The starting design is a nanobody (VHH) directed at the chromosome partitioning protein ParA from Vibrio vulnificus, and it has no reliably predicted position on that target. All structures and binding effects described here are computed, and none of these nanobodies has been made or assayed.

Target sequence, possibly a single domain of ParA: MSQNNSSLIGEFSSLDSRIAETEENIRRLNVTLTKTYFHPQYLEHCRGYLAHYETVLEELKSLKKAKDKSKM

Starting nanobody: QVQLVESGGGVVQPGRSLRLSCAASGFTVSSNNMGWYRQAPGKQRELVASILGSDGYKNYADSVKGRFTISRDNSKNTMYLQMNSLKPEDTAVYYCAKPKDGGFLFPSLYWGQGTQVTVSS

Backbone model:
Amino acid sequence: MSQNNSSLIGEFSSLDSRIAETEENIRRLNVTLTKTYFHPQYLEHCRGYLAHYETVLEELKSLKKAKDKSKM
Amino acid sequence: QVQLVESGGGVVQPGRSLRLSCAASGFTVSSNNMGWYRQAPGKQRELVASILGSDGYKNYADSVKGRFTISRDNSKNTMYLQMNSLKPEDTAVYYCAKPKDGGFLFPSLYWGQGTQVTVSS
């Protein structure tokens, strides 16, 4: 019982897990970017990370939407 | 017990290349956010390049983009910084670093002892 449900949830949730992890990284970076005591060069590095994760999130959501459409 | 050991520094003429190495122990390089910092005399330590553990995404300070390349070799548990087209303003002690708690690269970091890079004619 539990193994069967856990396997299915695990596979299905790998895309959902990646989305959730990416959203969490975006949240943490937005918090970091509000802190005025960090060096400007470090904050600029963090803006690069933020742009990267925003692109990754868009790609993951597009993949999920395409996957959902193919089931229709 | 995390250890980071930098090597590969030296004295070179402008326009030359160096490759720095960061040998790591006590953790897996490819599973961690890691970075290279440098500190020139009289200046604050600055982040030069970084690599994300999650997907290997690389980021660079504007002053080194196109000249420096960060990389890692999982089989040797080592991170590298390839420094091409070196300029006198690249003169600094270079440090590799990793976050203590899985965060982004500041403020709680493990550091190596540093390796000196001097670019002069």
């Amino acid at each position: 019982m539990s193994q069967n449900n856990s396997s299915l949830i695990g596979e299905f949730s790998s895309l959902d897990s990646r989305i959730a992890e990416t959203e969490e990284n975006i949240r943490r970076l937005n918090v970091t970017l509000t802190k005025t005591y960090f060096h400007p060069q470090y904050l600029e590095h963090c803006r690069g990370y933020l742009a990267h994760y925003e692109t990754v999130l868009e790609e993951l959501k597009s993949l999920k939407k395409a996957k959902d459409k193919s089931k229709m | 017990q995390v250890q980071l050991v930098e090597s590969g520094g030296g004295v070179v003429q402008p326009g030359r290349s160096l490759r720095l190495s960061c040998a790591a122990s006590g953790f897996t390089v490819s599973s961690n956010n890691m970075g290279w910092y440098r500190q020139a005399p009289g200046k604050q330590r600055e982040l030069v390049a970084s690599i994300l553990g999650s997907d290997g995404y690389k980021n660079y300070a504007d002053s080194v983009k196109g000249r420096f390349t960060i990389s890692r070799d999982n089989s040797k548990n080592t991170m590298y910084l390839q420094m091409n087209s070196l300029k006198p303003e690249d003169t600094a002690v270079y440090y590799c670093a990793k976050p203590k708690d899985g965060g982004f690269l500041f403020p709680s970091l493990y550091w190596g002892q540093g390796t000196q890079v001097t670019v002069s004619s």

Numbering runs sequentially along each chain and follows no antibody scheme. Target residues are labelled as ParA's, and all others belong to the nanobody.

## Design 1

Leu105→Pro places a rigid residue in CDR3. With the starting pose unresolved, Leu105 has no known partners. The substitution is disfavored by the calculation and is dropped. The variant also lacks a dependable pose, so contacts cannot explain the result.

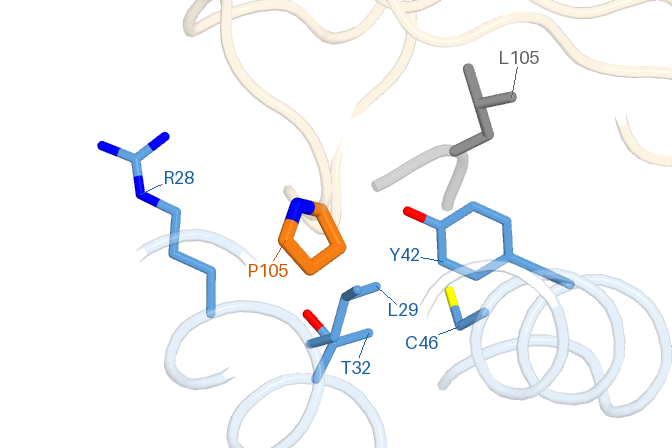
Leu105→Pro, with the old binder overlaid on the new pose, showing the old side chain in gray, the new one in orange and ParA's Arg28, Leu29, Thr32, Tyr42 and Cys46 in blue. The close-ups each come from a single predicted structure, whose polar contacts are dashed; the text goes by what most predictions agree on, which may be fewer bonds.

## Design 2

Tyr57→Thr + Phe104→Arg exchanges aromatic residues in CDR2 and CDR3, neither with assignable contacts, for a small polar one and a charged one. The pair is expected to reduce affinity, and the starting design stays. No clear binding mode emerges to show why.

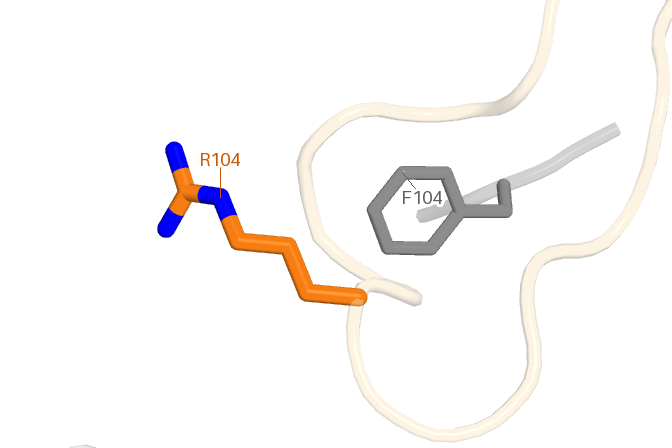
Phe104→Arg, with the old binder overlaid on the new pose and no ParA residue near enough to draw.

## Design 3

Leu52→Ile + Tyr57→Phe + Phe104→Met + Leu105→Ile reshapes largely hydrophobic side chains in both loops, again with no known contacts to lose. The calculation disfavors the set, which is discarded. The nanobody's placement remains uncertain, as does the cause.

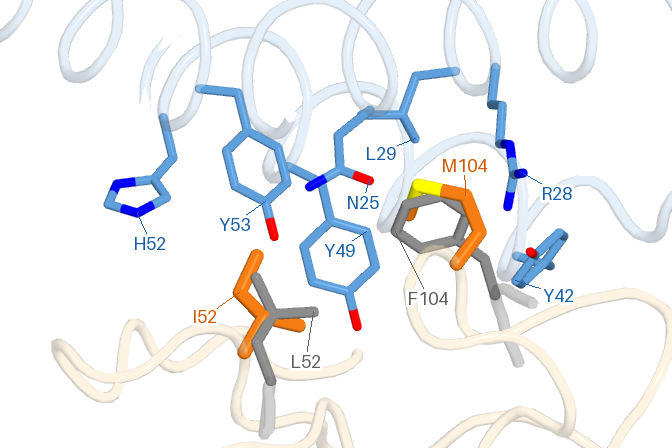
Phe104→Met and Leu52→Ile, with ParA residues including Asn25, Arg28, Leu29, Tyr49 and Tyr53.

## Design 4

Asn59→Leu replaces a polar CDR2 residue, which has no defined partner, with a hydrophobic one of similar size. The modelled interface improves greatly, and this design becomes the current lead.

The nanobody now adopts a defined pose, with Leu59 against His45, Gly48 and Tyr49 on a ParA helix. Glycine leaves room between bulkier neighbors on a helix face. Leucine probably fills this hollow without the cost of burying asparagine's amide.

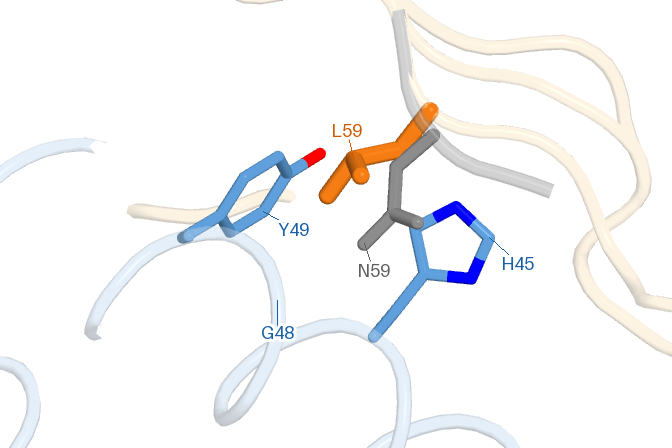
Asn59→Leu beside ParA's His45, Gly48 and Tyr49.

## Design 5

Pro107→Glu adds charge and backbone freedom at a CDR3 position with no persistent target contact. Predicted affinity is about the same, so the current lead stays. Glu107 finds no stable partner either. Phe106 gains packing against ParA's His45 and Tyr49, with no evident net benefit.

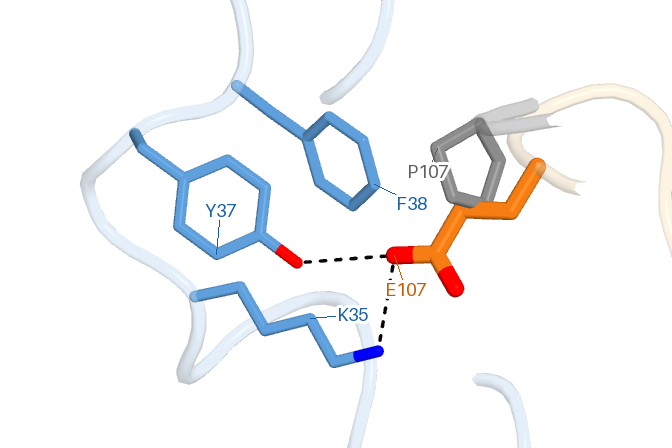
Pro107→Glu with ParA's Lys35, Tyr37 and Phe38.

## Design 6

Phe104→Ser removes a CDR3 ring that rests against ParA's Asn25, Leu29, Tyr49 and Tyr53. The modelled interface deteriorates, and Phe104 is kept.

Ser104 makes no lasting contact, although Leu105 now leans on ParA's Tyr49. In this version of the loop, the ring seems to bridge two target helices, and little compensates for its removal.

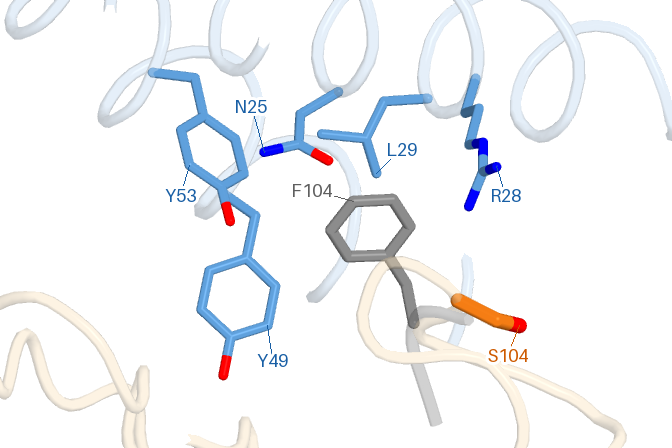
Phe104→Ser with ParA's Asn25, Arg28, Leu29, Tyr49 and Tyr53.

## Design 7

This design combines Tyr57→Asn + Leu59→Thr + Gly103→Glu + Phe106→Met. In CDR2, Tyr57 lies against ParA's His52, and Leu59 against ParA's His45, Gly48 and Tyr49. In CDR3, Gly103 grazes ParA's Arg28, while Phe106 meets ParA's Phe38 and Tyr42.

The combination is strongly disfavored by the calculation and is set aside. It no longer has a defined pose. Lost nonpolar packing is a plausible cause, but no single substitution can be blamed.

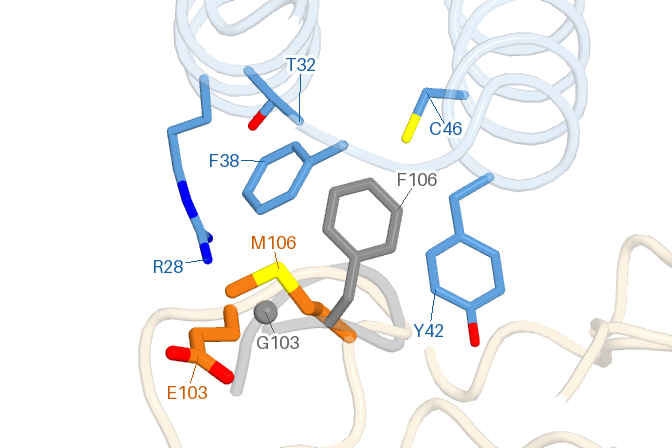
Phe106→Met and Gly103→Glu, with the variant overlaid on the earlier pose near ParA's Arg28, Thr32, Phe38, Tyr42 and Cys46.

## Design 8

Pro107→Gln puts a neutral amide in place of the CDR3 proline, which has no regular partner on ParA. The calculation is essentially indifferent, and the current lead stands. Gln107 also stays unengaged. Phe106 picks up ParA's His45 while Phe104 loses ParA's Tyr49, shifts that may offset each other.

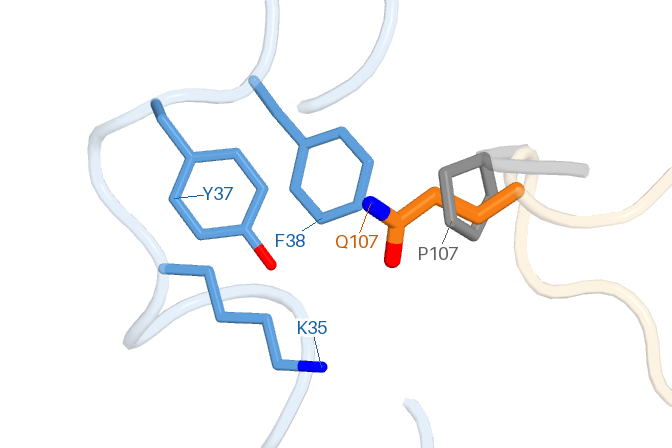
Pro107→Gln with ParA's Lys35, Tyr37 and Phe38.

## Design 9

Tyr57→Val shortens the CDR2 side chain that lies on ParA's His52. This is expected to reduce affinity sharply, so tyrosine stays. The substitution alone is enough to leave the pose unresolved. A short, branched valine probably cannot reproduce the reach and flat surface that tyrosine offers a histidine ring.

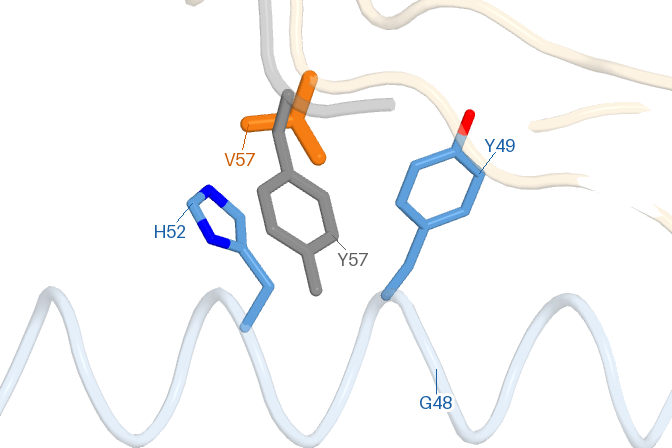
Tyr57→Val with ParA's Gly48, Tyr49 and His52.

## Design 10

The substitutions are Leu52→Tyr + Ser54→Thr + Leu59→Phe + Leu105→Ile. In CDR2, Leu52 contacts ParA's Tyr49 and Tyr53, Ser54 hydrogen-bonds to that same Tyr53, and Leu59 covers the patch around ParA's Gly48. Leu105 in CDR3 only brushes ParA's Tyr49.

The modelled interface deteriorates severely, and none of these is retained. The nanobody cannot be placed with confidence. Every CDR2 change adds bulk, so crowding against the helix is possible, though the individual effects are unknown.

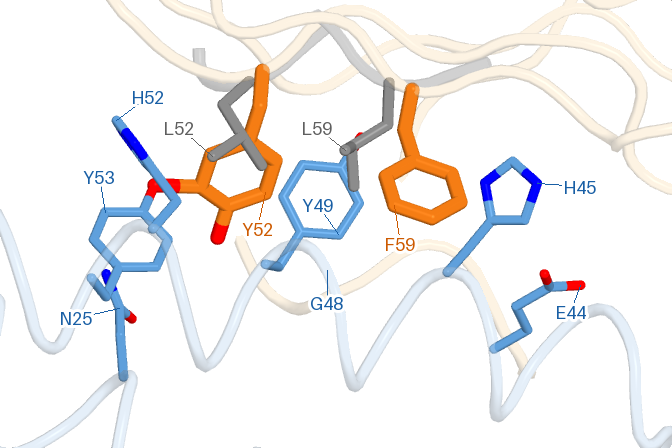
Leu59→Phe and Leu52→Tyr, with ParA residues including His45, Gly48, Tyr49, His52 and Tyr53.

## Design 11

Leu52→Ser + Pro107→Glu changes the CDR2 leucine that sits against ParA's Tyr49 and Tyr53, along with the unengaged CDR3 proline. The pair is favored by the calculation and becomes the current lead.

Ser52 hydrogen-bonds to ParA's Tyr53, Ser54 gains hydrogen bonds to ParA's Glu21 and Asn25, and Ser50 settles against ParA's His45. Phe104 loses contact with ParA's Tyr49, and Glu107 has no consistent partner. Since Pro107→Glu alone is neutral, Ser52 is the likely source of the gain. Its small hydroxyl side chain may let CDR2 sit closer to the target's polar groups.

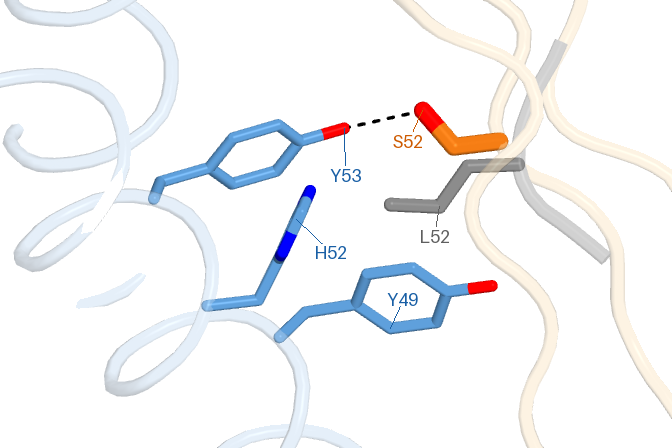
Leu52→Ser with ParA's Tyr49, His52 and Tyr53.

## Design 12

Asp101→Thr removes a negative charge from a CDR3 residue that skims ParA's Arg28. Expected affinity hardly moves, and Asp101 is kept. Threonine makes the same marginal contact, which suggests that the aspartate supplies no important salt bridge.

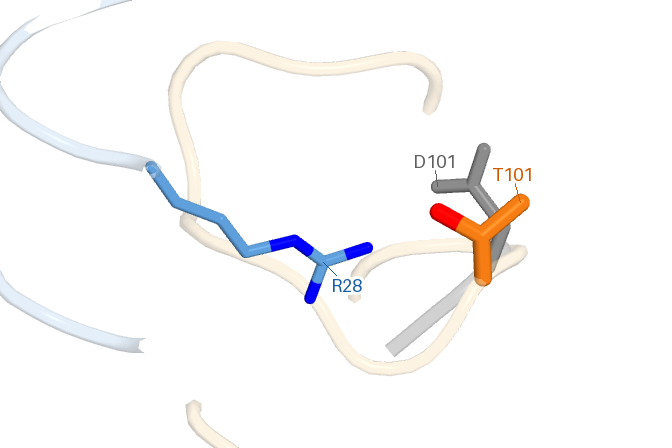
Asp101→Thr with ParA's Arg28.

## Design 13

Ser52→Thr + Tyr57→Phe adds a methyl group and removes a hydroxyl in CDR2. Ser52 hydrogen-bonds to ParA's Tyr53. Tyr57 lies against ParA's Tyr49 and His52 and shares a backbone hydrogen bond with the former. The pair is expected to reduce affinity and is not adopted.

Thr52 trades the hydrogen bond for packing against ParA's Tyr49, and Phe57 keeps only ParA's His52. Ser54 loses its bonds to ParA's Glu21 and Asn25, and Ser50 its packing against ParA's His45, although Phe104 and Phe106 now reach ParA's Tyr49. Either substitution, or both, may disturb the close fit of CDR2.

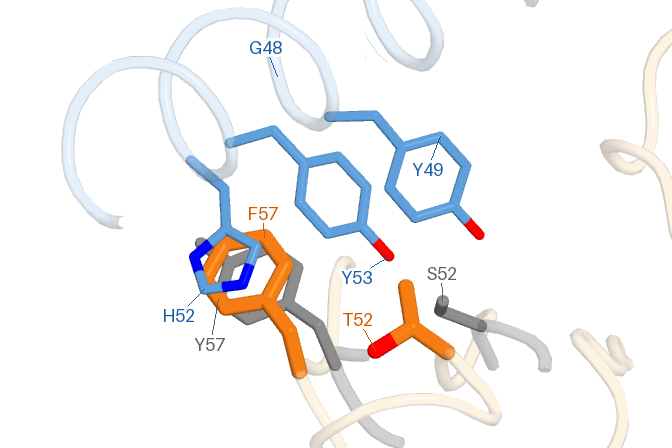
Tyr57→Phe and Ser52→Thr with ParA's Gly48, Tyr49, His52 and Tyr53.

## Design 14

Asp55→Lys + Gly102→Pro reverses a charge in CDR2 and stiffens CDR3. Asp55 rests on ParA's His52 and hydrogen-bonds to it, while Gly102 has only a glancing contact with ParA's Arg28.

The calculation strongly disfavors the pair, leaving the current lead in place. No reliable pose remains. Lysine cannot accept a hydrogen bond as aspartate can, and proline may distort the loop, but these explanations cannot be separated.

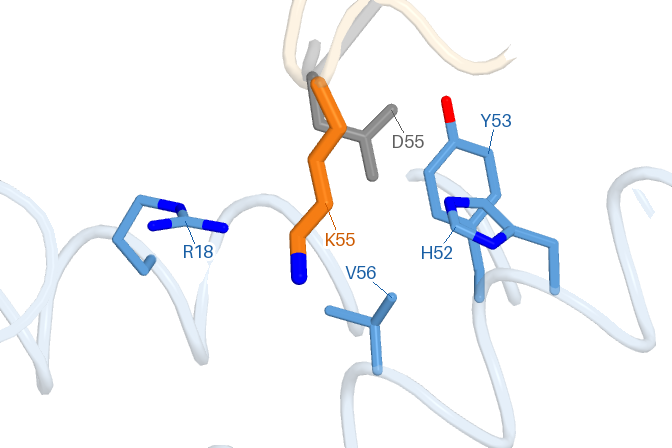
Asp55→Lys, with the variant overlaid on the earlier pose near ParA's Arg18, His52, Tyr53 and Val56.

## Design 15

Lys100→Arg + Gly102→Asp + Phe104→Ser + Leu105→Pro rewrites much of CDR3. Phe104 sits against ParA's Asn25, Arg28, Leu29 and Tyr53, and Gly102 just reaches that same Arg28. Lys100 and Leu105 have no stable partners. The modelled interface improves, and this design becomes the current lead.

Ser104 hydrogen-bonds to ParA's Thr32 and lies against both it and ParA's Phe38. Pro105 meets ParA's Arg28 and Leu29 and makes a backbone hydrogen bond with ParA's Tyr42. Gly103 gains a backbone hydrogen bond with ParA's Arg28, which Arg100 only grazes, while Asp102 stays unengaged. Phe106 shifts from ParA's Thr32 and His45 to its Tyr49, and Ser54 loses packing against ParA's Tyr53.

Phe104→Ser and Leu105→Pro are each disfavored alone in earlier backgrounds. Here the loop appears to rearrange, with proline covering part of the surface that phenylalanine vacates. The gain belongs to the set as a whole.

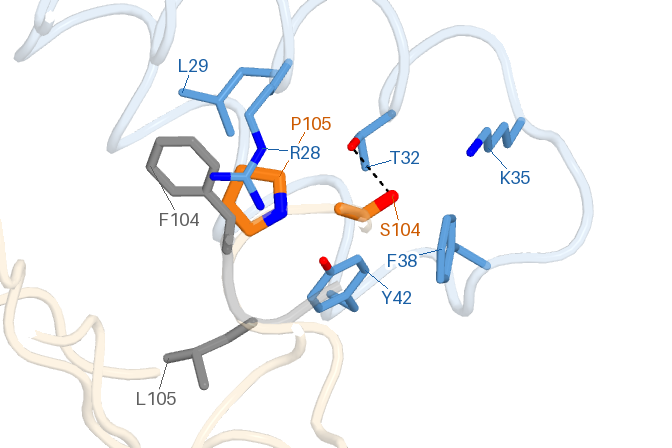
Phe104→Ser and Leu105→Pro, with the old binder overlaid on the new pose near ParA's Arg28, Leu29, Thr32, Lys35, Phe38 and Tyr42.

## Design 16

Tyr57→Ile + Leu59→Glu + Pro105→Ile + Phe106→Arg alters both CDR2 and CDR3. Tyr57, Leu59 and Phe106 all contact ParA's Tyr49. Tyr57 also meets ParA's His52, and Leu59 meets ParA's His45 and Gly48. Pro105 engages ParA's Arg28, Leu29 and Tyr42.

A large reduction in affinity is expected, and the set is dropped. The pose becomes indeterminate. Burying charges where nonpolar side chains sat is probably costly, although the isoleucines could also contribute.

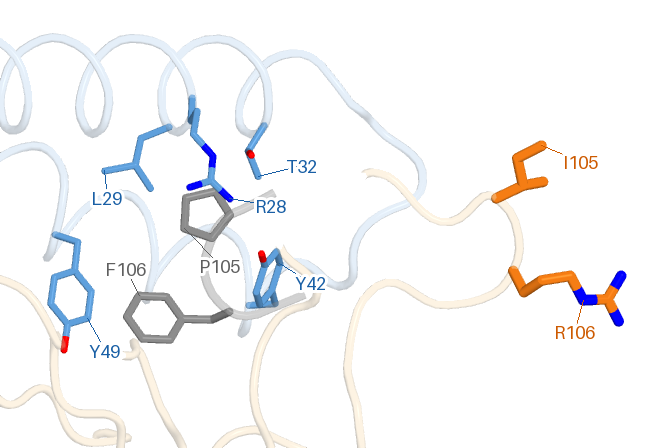
Pro105→Ile and Phe106→Arg, with the variant overlaid on the earlier pose near ParA's Arg28, Leu29, Thr32, Tyr42 and Tyr49.

## Design 17

Ser108→Pro restricts the backbone at a CDR3 position with no sustained target contact. The modelled interface is effectively unchanged, and Ser108 stays. Proline does not engage ParA either, which may explain the tolerance.

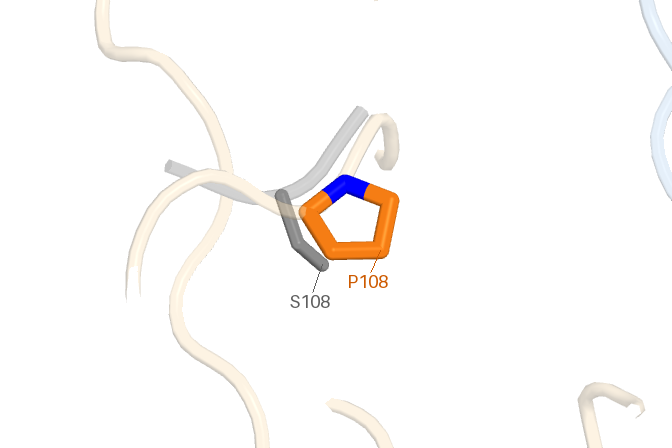
Ser108→Pro, with no ParA residue near enough to draw.

## The resulting nanobody

Design 15 is the best overall, carrying Leu52→Ser + Asn59→Leu + Lys100→Arg + Gly102→Asp + Phe104→Ser + Leu105→Pro + Pro107→Glu. The calculation strongly favors it over the start, and its interface is predicted with moderate confidence.

Final sequence: QVQLVESGGGVVQPGRSLRLSCAASGFTVSSNNMGWYRQAPGKQRELVASISGSDGYKLYADSVKGRFTISRDNSKNTMYLQMNSLKPEDTAVYYCAKPRDDGSPFESLYWGQGTQVTVSS

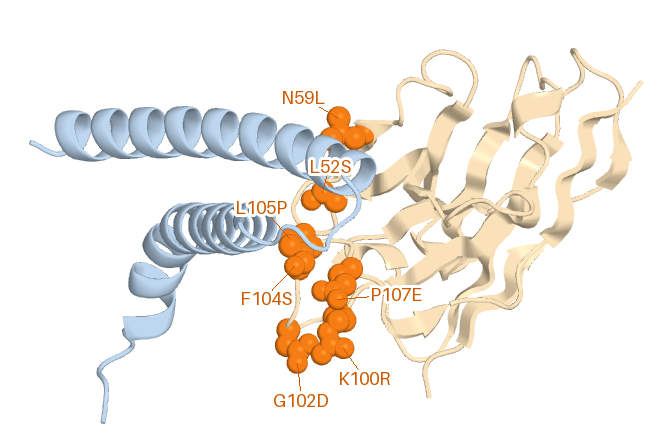
The whole final complex, with ParA in pale blue, the nanobody in pale orange and side chains that differ from the start as orange spheres.

## What ParA wants from a binder

The predictions favor a CDR2 fitted closely to the ParA helix bearing His45, Gly48, Tyr49, His52 and Tyr53. The clearest preferences, each supported by a single substitution, are nonpolar leucine at position 59 and aromatic tyrosine at 57. Small polar side chains supply hydrogen bonds around them: Ser50 to ParA's His45 and Tyr49, Ser52 to its Tyr53, Ser54 to its Glu21 and Asn25, and Asp55 to its His52. In the framework, Gln44 bonds to ParA's His39, and Leu47 engages ParA's Gln41, Tyr42 and His45, though no design varies either.

In CDR3, the predictions favor covering ParA's Arg28 and Leu29, with Phe104 or, in the preferred loop, with Pro105 flanked by a hydrogen-bonding Ser104 and an aromatic Phe106. Positions 101, 107 and 108 tolerate the substitutions tried, although Glu107 ends up against ParA's Phe38.

The calculation disfavors losing the ring at 57, or shrinking 104 without other changes to the loop. Combined substitutions also argue, less directly, against bulk at 52 and 59, a positive charge at 55, and charged side chains at 59 and 106.